# Reading a nanobody interface on a bacterial globin

A phenylalanine on one of the target's helices is the landmark of this site, with a second phenylalanine a turn along and polar and charged side chains nearby. The target is a globin from Pseudomonadota, possibly one domain of a larger protein, and the binder is a 114-residue nanobody. All structures and binding effects here come from computation, not experiment.

Target sequence: MKDIAQAIGRATVDAVVADFYTRVRAHPRLSIPFARVADWPRHEAHIAHFWWTSLGGERYLDVDYRVGPKHVEVGVTDALLDDWLALFATTLADHLPDELAAPWYERAARIGQSLLFLAAFAGHPHGGAPGGRA

Starting nanobody: QVQLVESGGGLVQAGGSLRLSCAASGSITLDDNVGWYRQAPGKQRELVAAIIEDGEILYADSVKGRFTLSRDNAKNTVYLQMNSLKPEDTAVYYCNVVHGRRYWGQGTQVTVSS

A model of the two together, with the target as the first chain:
């Protein structure tokens, strides 16, 4: 994954993140946990930097953005993650060809799936009985 | 399709040990986003141990120091070594992996007698 950031480019990472969180704020279910964000431009800049470095880019901000703690407070559920990933997939497709969108989506899915386990240890409900998903 | 098969459950006296195994077939690897849940009769299912995407292993407070989650990538299998078992550990234990979708095994019964 080290070359994905360069192939996408910083401007595109910034645009995807900005567009995505505009869609999140308008989304009937995802907007609820994100209503607590007070400074969207700063929040989006930190998220864009997080994704840039996660995709193999060199750091350009001196910030310590921690995905885990921020999302544990929200109480990520399987349903919220499904909504988030579906919206992210659509956003990626509007900005990128499939060969660049897919690896970014895959990384986002893996990180988001880890948040389900972190939320479960914090006492938030998740996942149904065996066989609840095909 | 992906199948998860748990094994290693059984009846054991308090203070004893069991090792549970979860093997995956199909295209899913058990290298991360995999964990063990348990459900006692009349209780909600609870997460016991998990490996998250960066390889960190997490444990519920109730099992820390007694249970150890490990994996064998060559066999595509994860293990839950359960030591110093207590009657409160009696439950059906389920393997769970979340890779694109959430997959569950059918469960293996662990019964700890006093």
């Amino acid at each position: 994954m080290k070359d994905i950031a360069q192939a996408i480019g910083r401007a595109t990472v910034d645009a995807v993140v900005a567009d995505f969180y505009t869609r999140v704020r308008a989304h009937p279910r995802l907007s609820i946990p994100f209503a607590r964000v007070a400074d969207w431009p700063r929040h989006e800049a930190h998220i864009a930097h997080f994704w840039w470095t996660s995709l193999g880019g060199e750091r350009y901000l001196d910030v310590d953005y921690r995905v885990g703690p921020k999302h544990v407070e929200v109480g990520v559920t399987d349903a919220l993650l499904d909504d988030w990933l579906a919206l992210f997939a659509t956003t990626l497709a509007d900005h990128l060809p499939d060969e660049l969108a897919a690896p970014w989506y895959e990384r986002a899915a893996r990180i988001g799936q880890s948040l389900l386990f972190l939320a479960a240890f914090a006492g938030h409900p998740h996942g149904g009985a065996p066989g609840g998903r095909a | 399709q992906v199948q998860l098969v748990e094994s290693g459950g059984g009846l054991v006296q308090a203070g004893g040990s069991l090792r549970l195994s979860c093997a995956a077939s199909g295209s899913i690897t058990l290298d991360d986003n995999v964990g063990w849940y348990r459900q006692a009769p009349g209780k909600q299912r609870e997460l016991v141990a998990a490996i998250i995407e960066d390889g960190e292993i997490l444990y519920a407070d109730s099992v820390k120091g007694r249970f150890t989650l490990s994996r064998d990538n060559a066999k595509n299998t994860v293990y839950l070594q359960m030591n110093s078992l207590k009657p409160e550990d009696t439950a059906v234990y389920y393997c769970n992996v979340v890779h694109g979708r959430r997959y569950w095994g059918q469960g293996t019964q662990v019964t700890v007698s006093s």

Residues are numbered sequentially along each chain, without an antibody numbering scheme. The two target phenylalanines are Phe117 and Phe121. In the starting model, binder Leu47 and Ala50 lie against both, binder Asp31 and Asp32 form salt bridges with target Arg110, and binder Arg102 pairs with target Asp78.

Every substitution is made in the nanobody. Each design is built on the running best and compared with it, beginning with the starting sequence.

## The loops around the target's aromatic helix

Q: Is the design with Leu58Ile and Gly100Gln likely to gain or lose affinity?

A: It is likely to lose affinity, and is dropped. In CDR2, Leu58 rests on target Phe121, while Ile58 also reaches Phe117. In CDR3, Gly100 grazes target Gln113, while Gln100 hydrogen-bonds through its backbone to target Tyr105. However, binder Ala50 leaves Phe121 and binder Glu53 leaves Arg110. Neither substitution can be blamed individually.

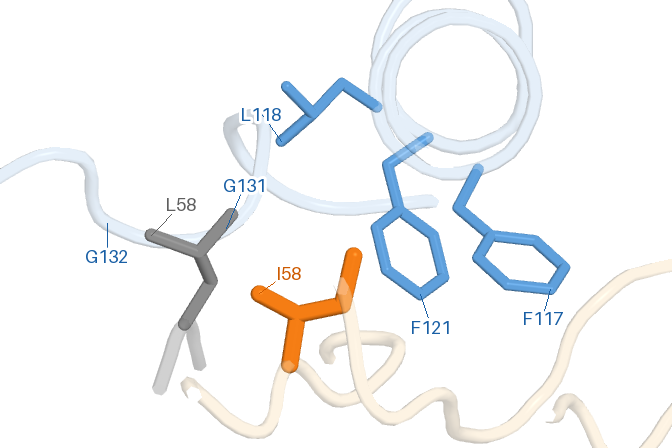
Leu58Ile near target Phe117, Leu118 and Phe121, with the old side chain gray, the new one orange and target residues blue. Here and below, any dashes link polar atoms that lie close in one sampled model; some don't hold up in repeat predictions, and the text doesn't count them.

Q: How does Val34Ile look for binding?

A: Unremarkable, with predicted binding about unchanged. Either side chain at this CDR1 position only brushes target Phe117, so the extra carbon seems to add little. Val34 stays.

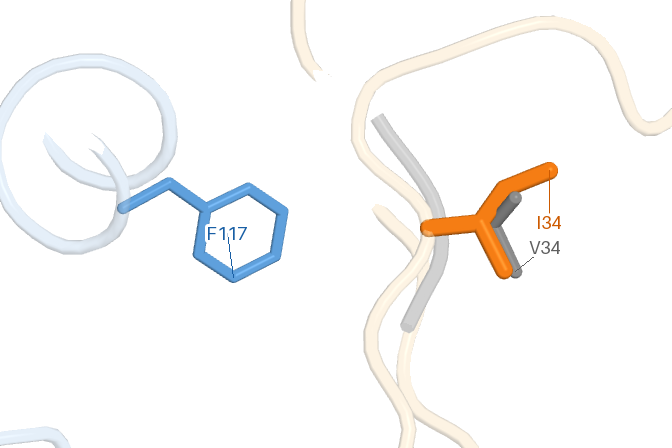
Val34Ile beside target Phe117.

Q: Should Val98Thr be considered a gain-of-binding variant?

A: No, a large loss is predicted, and it is discarded. Val98 in CDR3 packs against target Gln113 and Phe117, whereas the variant cannot be placed reliably on the target. Threonine has nearly valine's shape but replaces a methyl with a hydroxyl, suggesting that this spot prefers a nonpolar group.

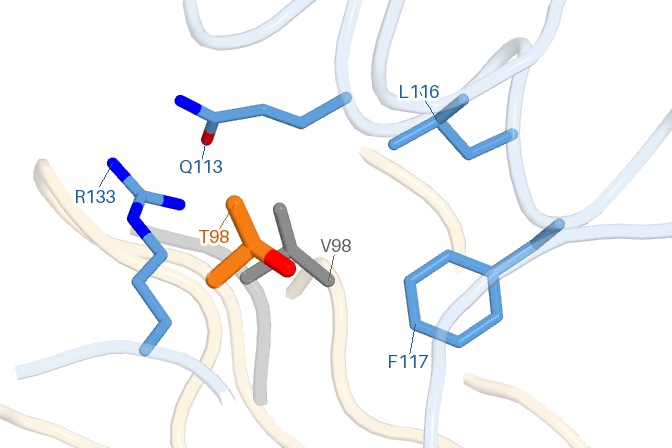
Val98Thr laid onto the earlier design's pose, near target Gln113, Leu116 and Phe117.

Q: Does the design with Val34Leu and Val98Ser bind more tightly than the running best?

A: No, it is predicted to bind less tightly and is not kept. Leu34, like valine, hardly meets target Phe117. Ser98 stays against target Gln113 and hydrogen-bonds to the backbone of target Ala109, but gives up Phe117. This fits a nonpolar preference at 98, though the substitutions are not separated.

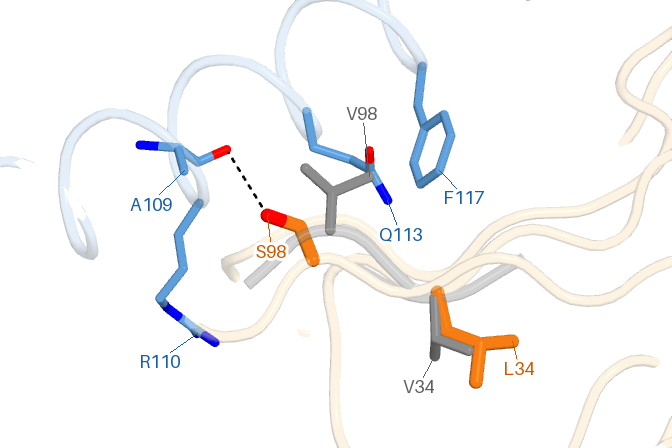
Val98Ser and Val34Leu with target Ala109, Arg110, Gln113 and Phe117.

Q: Is Leu58Lys likely to gain or lose affinity?

A: It is likely to gain affinity, and becomes the running best. Both side chains pack on target Phe121. Elsewhere, binder Trp104 meets target Asp78 and binder Glu53 leaves Arg110. Lysine can lay its carbon chain on a ring while keeping its charge in water, but the contacts do not clearly explain the gain.

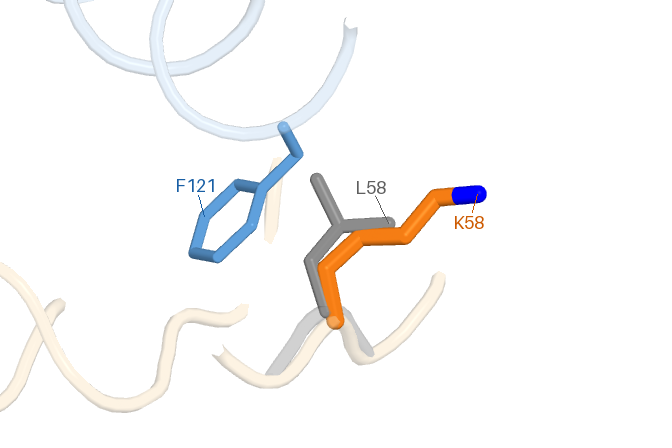
Leu58Lys beside target Phe121.

## CDR1 and CDR2 opposite Phe117

Q: How does Gly35Phe look for binding?

A: Very poor: predicted binding deteriorates sharply, so Gly35 stays. This CDR1 glycine makes only glancing contact with target Phe117, and the variant has no dependable modelled complex. There may be too little room here for a side chain.

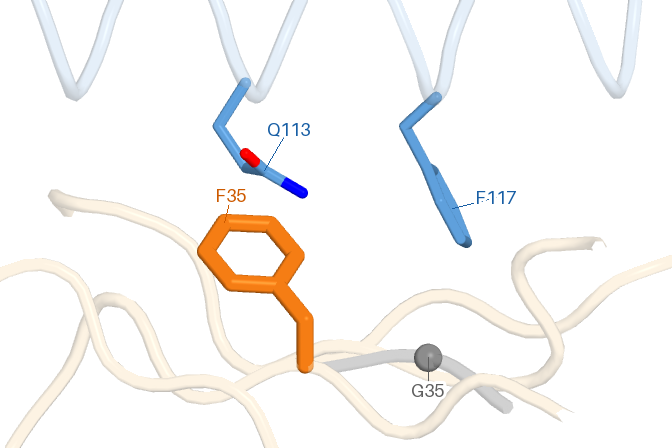
Gly35Phe near target Gln113 and Phe117.

Q: With Lys58 now present, should Val34Ile be considered a gain-of-binding variant?

A: No, its predicted effect is neutral again, and it is not adopted. Valine and isoleucine both still skim target Phe117, so position 34 appears peripheral in either background.

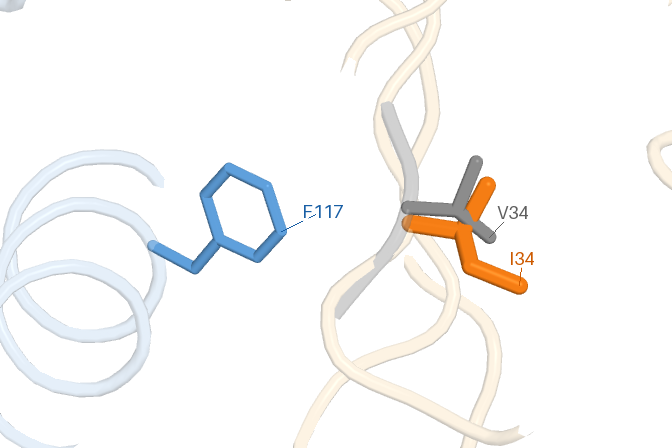
Val34Ile next to target Phe117.

Q: Does the design with Gly35Asp and Ile52Val bind more tightly than the running best?

A: No, it is expected to bind far less tightly and is set aside. In the running best, Gly35 lies just at the edge of target Phe117 and CDR2's Ile52 packs against that ring. The variant yields no trustworthy arrangement. Aspartate may bring bulk and charge into a tight spot, and valine has less reach, so either could contribute.

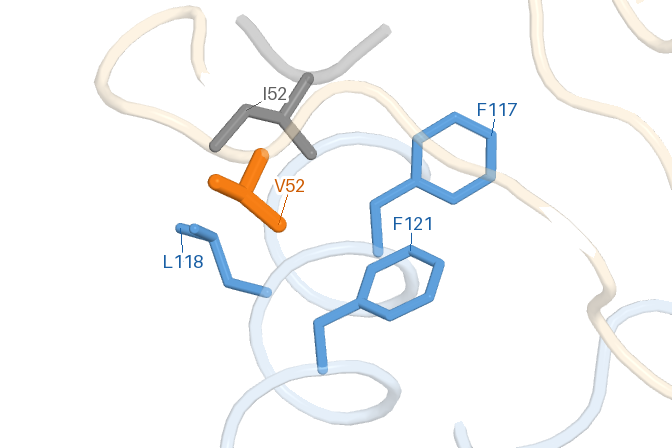
Ile52Val laid onto the earlier design's pose, near target Phe117, Leu118 and Phe121.

Q: Is the design with Ile52Leu and Tyr59Ser likely to gain or lose affinity?

A: It is likely to gain affinity, and both substitutions enter the running best. Ile52 packs on target Phe117, while Leu52 spans Phe117 and Phe121. Position 59 in CDR2 scarcely reaches Phe121 before or after, and binder Trp104 loses target Asp78. Leucine branches farther from the backbone, plausibly fitting the two rings better, but a contribution from Ser59 cannot be excluded.

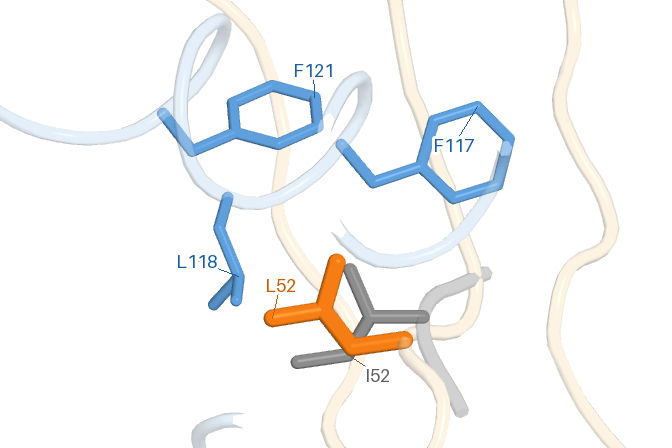
Ile52Leu with target Phe117, Leu118 and Phe121.

## Around Arg110, Gln113 and Ser114

Q: How does Asn33Arg look for binding?

A: Poor; predicted binding deteriorates, and Asn33 stays. This CDR1 asparagine packs on target Gln113, bonds to it through the backbone and hydrogen-bonds to target Ser114. Arginine preserves all this but also presses against target Arg110. Repulsion between the positive charges is the probable cost.

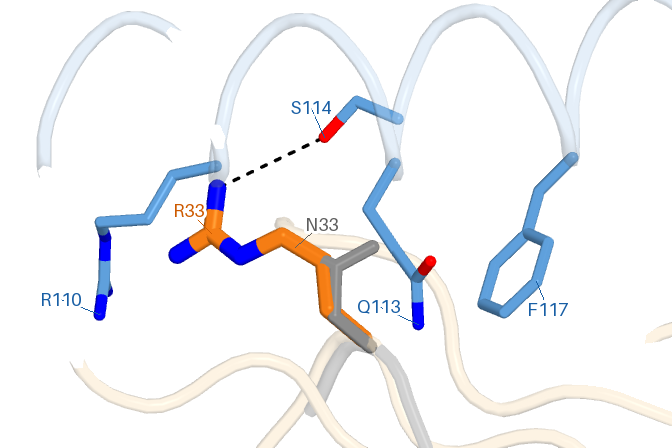
Asn33Arg among target Arg110, Gln113, Ser114 and Phe117.

Q: Should the design with Asn33Leu and Lys58Gln be considered a gain-of-binding variant?

A: No, the predicted effect is about neutral, and the running best stands. Leu33 loses the hydrogen bond to target Ser114 but keeps the backbone bond to Gln113 and packs on Arg110, Gln113, Ser114 and Phe117. Gln58 rests on target Phe121 as lysine does. Added packing may offset the lost bond, or the two substitutions may cancel.

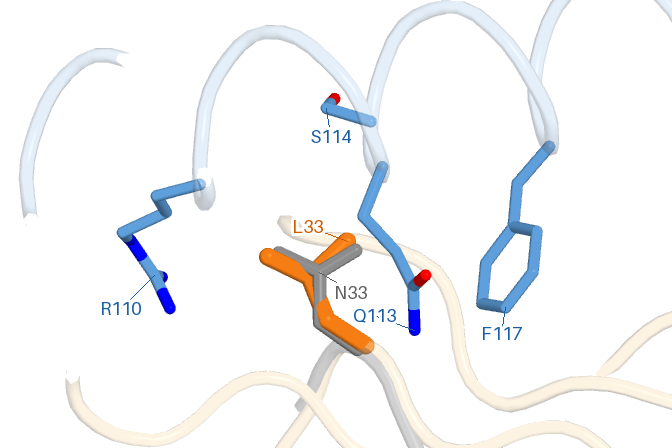
Asn33Leu among target Arg110, Gln113, Ser114 and Phe117.

Q: Does the design with Glu53Thr and Asn96His bind more tightly than the running best?

A: No, it is predicted to bind much less tightly and is dropped. In CDR2, Thr53 retains glutamate's hydrogen bonding to target Ser114 and adds a bond to the backbone of target Arg110. In CDR3, His96 trades asparagine's hydrogen bond to target Gln113 for packing on Phe117. The nanobody shifts, and its Asn33 loses the backbone bond to Gln113. Disruption around Gln113 may matter, though neither substitution is tested alone.

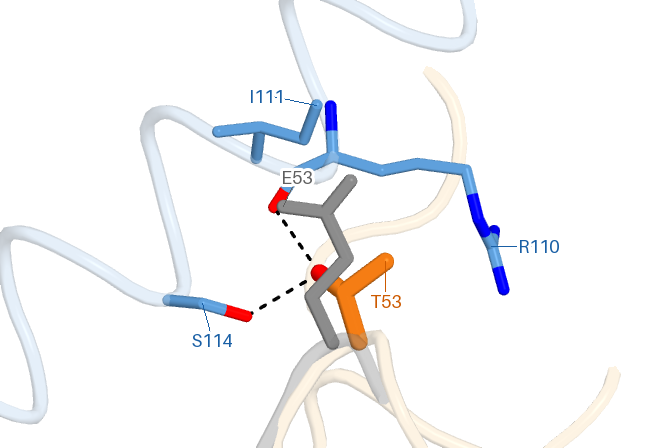
Glu53Thr near target Arg110, Ile111 and Ser114.

## The aromatic pair and the charged flanks

Q: Is the design with Ala50Asn and Leu52Val likely to gain or lose affinity?

A: It is likely to lose a great deal, and is not kept. Ala50 and Leu52, both in CDR2, each contact target Phe117 and Phe121. Asn50 keeps only Phe117, and Val52 merely grazes Phe117 and Leu118. Binder Ala60 picks up Phe121, but a polar amide and a shorter side chain together probably cover the rings poorly.

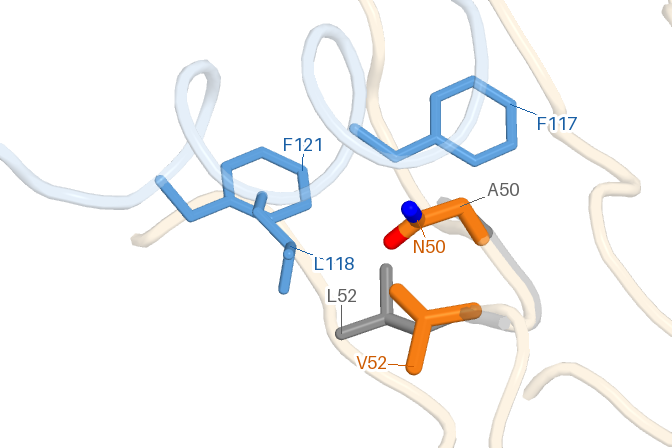
Ala50Asn and Leu52Val opposite target Phe117, Leu118 and Phe121.

Q: How does the design with Asp32Arg and Leu52Arg look for binding?

A: Very poor, with a steep predicted decline, so it is discarded. In CDR1, Asp32 forms a salt bridge with target Arg110. Arg32 pairs with target Glu106 instead but sits close to Arg110's like charge. Arg52 abandons both phenylalanines and finds no lasting partner. Repulsion and lost packing could both contribute.

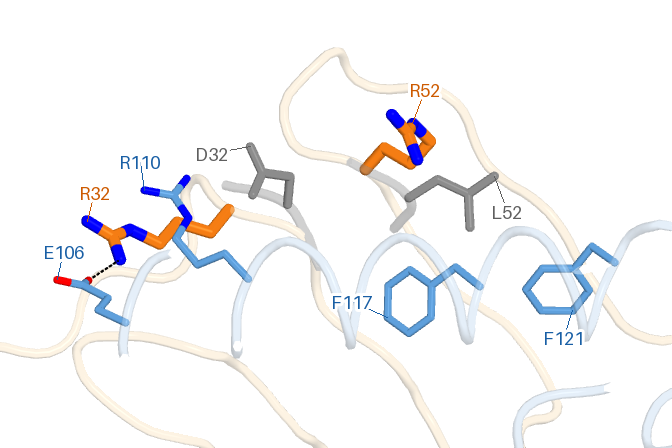
Asp32Arg and Leu52Arg with target Glu106, Arg110, Phe117 and Phe121.

Q: Should the design with Leu52Phe and Arg102Ile be considered a gain-of-binding variant?

A: No, it is predicted to lose binding heavily and is set aside. Phe52 keeps target Phe117 but loses Phe121. In CDR3, Arg102 forms salt bridges with target Asp78 and Asp82, hydrogen-bonds to Gln113 and packs on Leu81 and Leu85. Ile102 retains only the leucine contacts. Losing that polar network looks costly, although Phe52 may share responsibility.

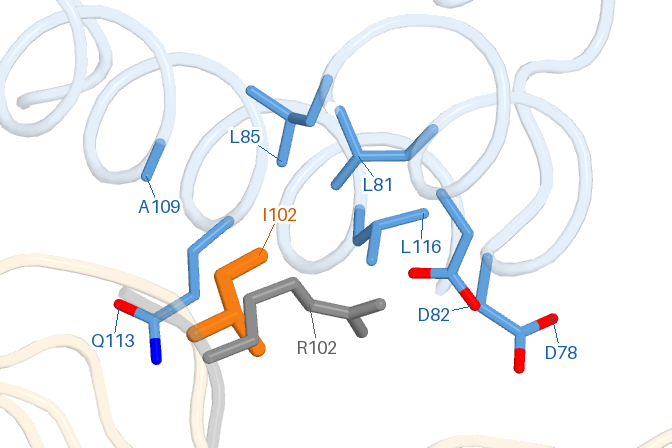
Arg102Ile near target Asp78, Leu81, Asp82, Leu85 and Gln113.

## The middle of the helix

Q: Does Glu53Leu bind more tightly than the running best?

A: No, it is expected to bind less tightly, and Glu53 stays. Leucine packs on target Arg110 and Ser114 but cannot supply glutamate's hydrogen bond to Ser114. Binder Asn33 also loses its bond to that serine. Polar bonding probably helps here, though the Thr53 design suggests that it is not sufficient.

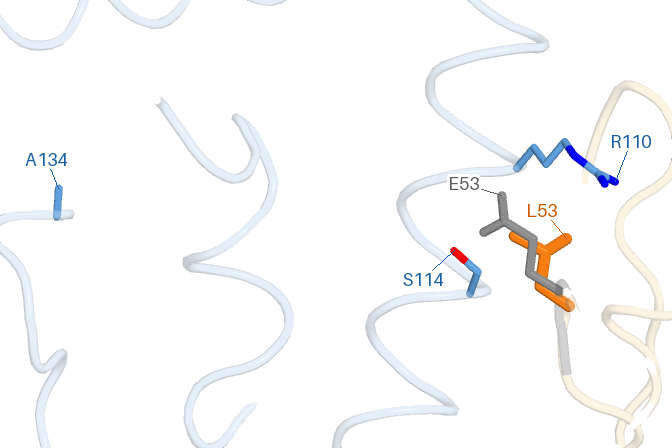
Glu53Leu near target Arg110 and Ser114.

Q: Is Gly35Leu likely to gain or lose affinity?

A: It is likely to lose affinity by a wide margin, and is not adopted. Leucine packs on target Gln113 and Phe117, where glycine hardly makes contact. Binder Asn33 gains a different hydrogen bond to Gln113 but loses its backbone bond and packing there, along with its bond to Ser114. As with phenylalanine and aspartate, a side chain at 35 may crowd the interface.

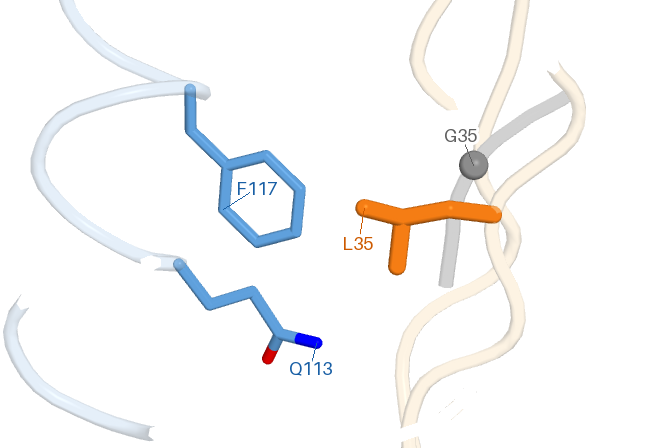
Gly35Leu beside target Gln113 and Phe117.

## What the target asks of a binder

The best design overall carries Ile52Leu, Leu58Lys and Tyr59Ser. It is predicted to bind far better than the starting nanobody, although its modelled interface is only moderately certain.

Final nanobody: QVQLVESGGGLVQAGGSLRLSCAASGSITLDDNVGWYRQAPGKQRELVAAILEDGEIKSADSVKGRFTLSRDNAKNTVYLQMNSLKPEDTAVYYCNVVHGRRYWGQGTQVTVSS

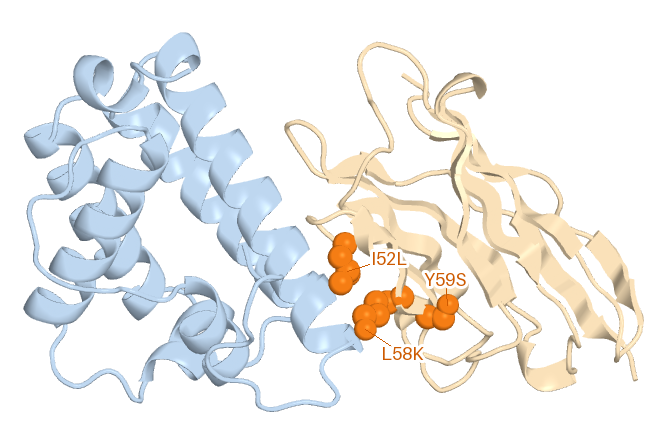
The final complex, with the target pale blue, the binder pale orange and the side chains that differ from the start as orange spheres.

The predictions favor close nonpolar cover for target Phe117 and Phe121, supplied by binder Leu47, Ala50 and Leu52. At 52, leucine fares best, while designs with valine, arginine or phenylalanine fare badly, though each carries a second substitution. At 58, beside Phe121, lysine is preferred to leucine, and glutamine may also serve.

Along target Arg110, Gln113 and Ser114, the predictions favor glycine at binder position 35, nonpolar valine at 98 and hydrogen-bonding glutamate at 53. Binder Asn33 and Asn96 both bond to Gln113, with some apparent room for leucine at 33. The flanks appear to want complementary charges: binder Asp32 opposite target Arg110, and binder Arg102 opposite target Asp78 and Asp82. The evidence for positions 32, 96 and 102 comes from paired substitutions and is less firm.

The changes to avoid, on these predictions, are a side chain at 35, a hydroxyl at 98, positive charge beside target Arg110, and anything that pulls CDR2 packing away from the two phenylalanines.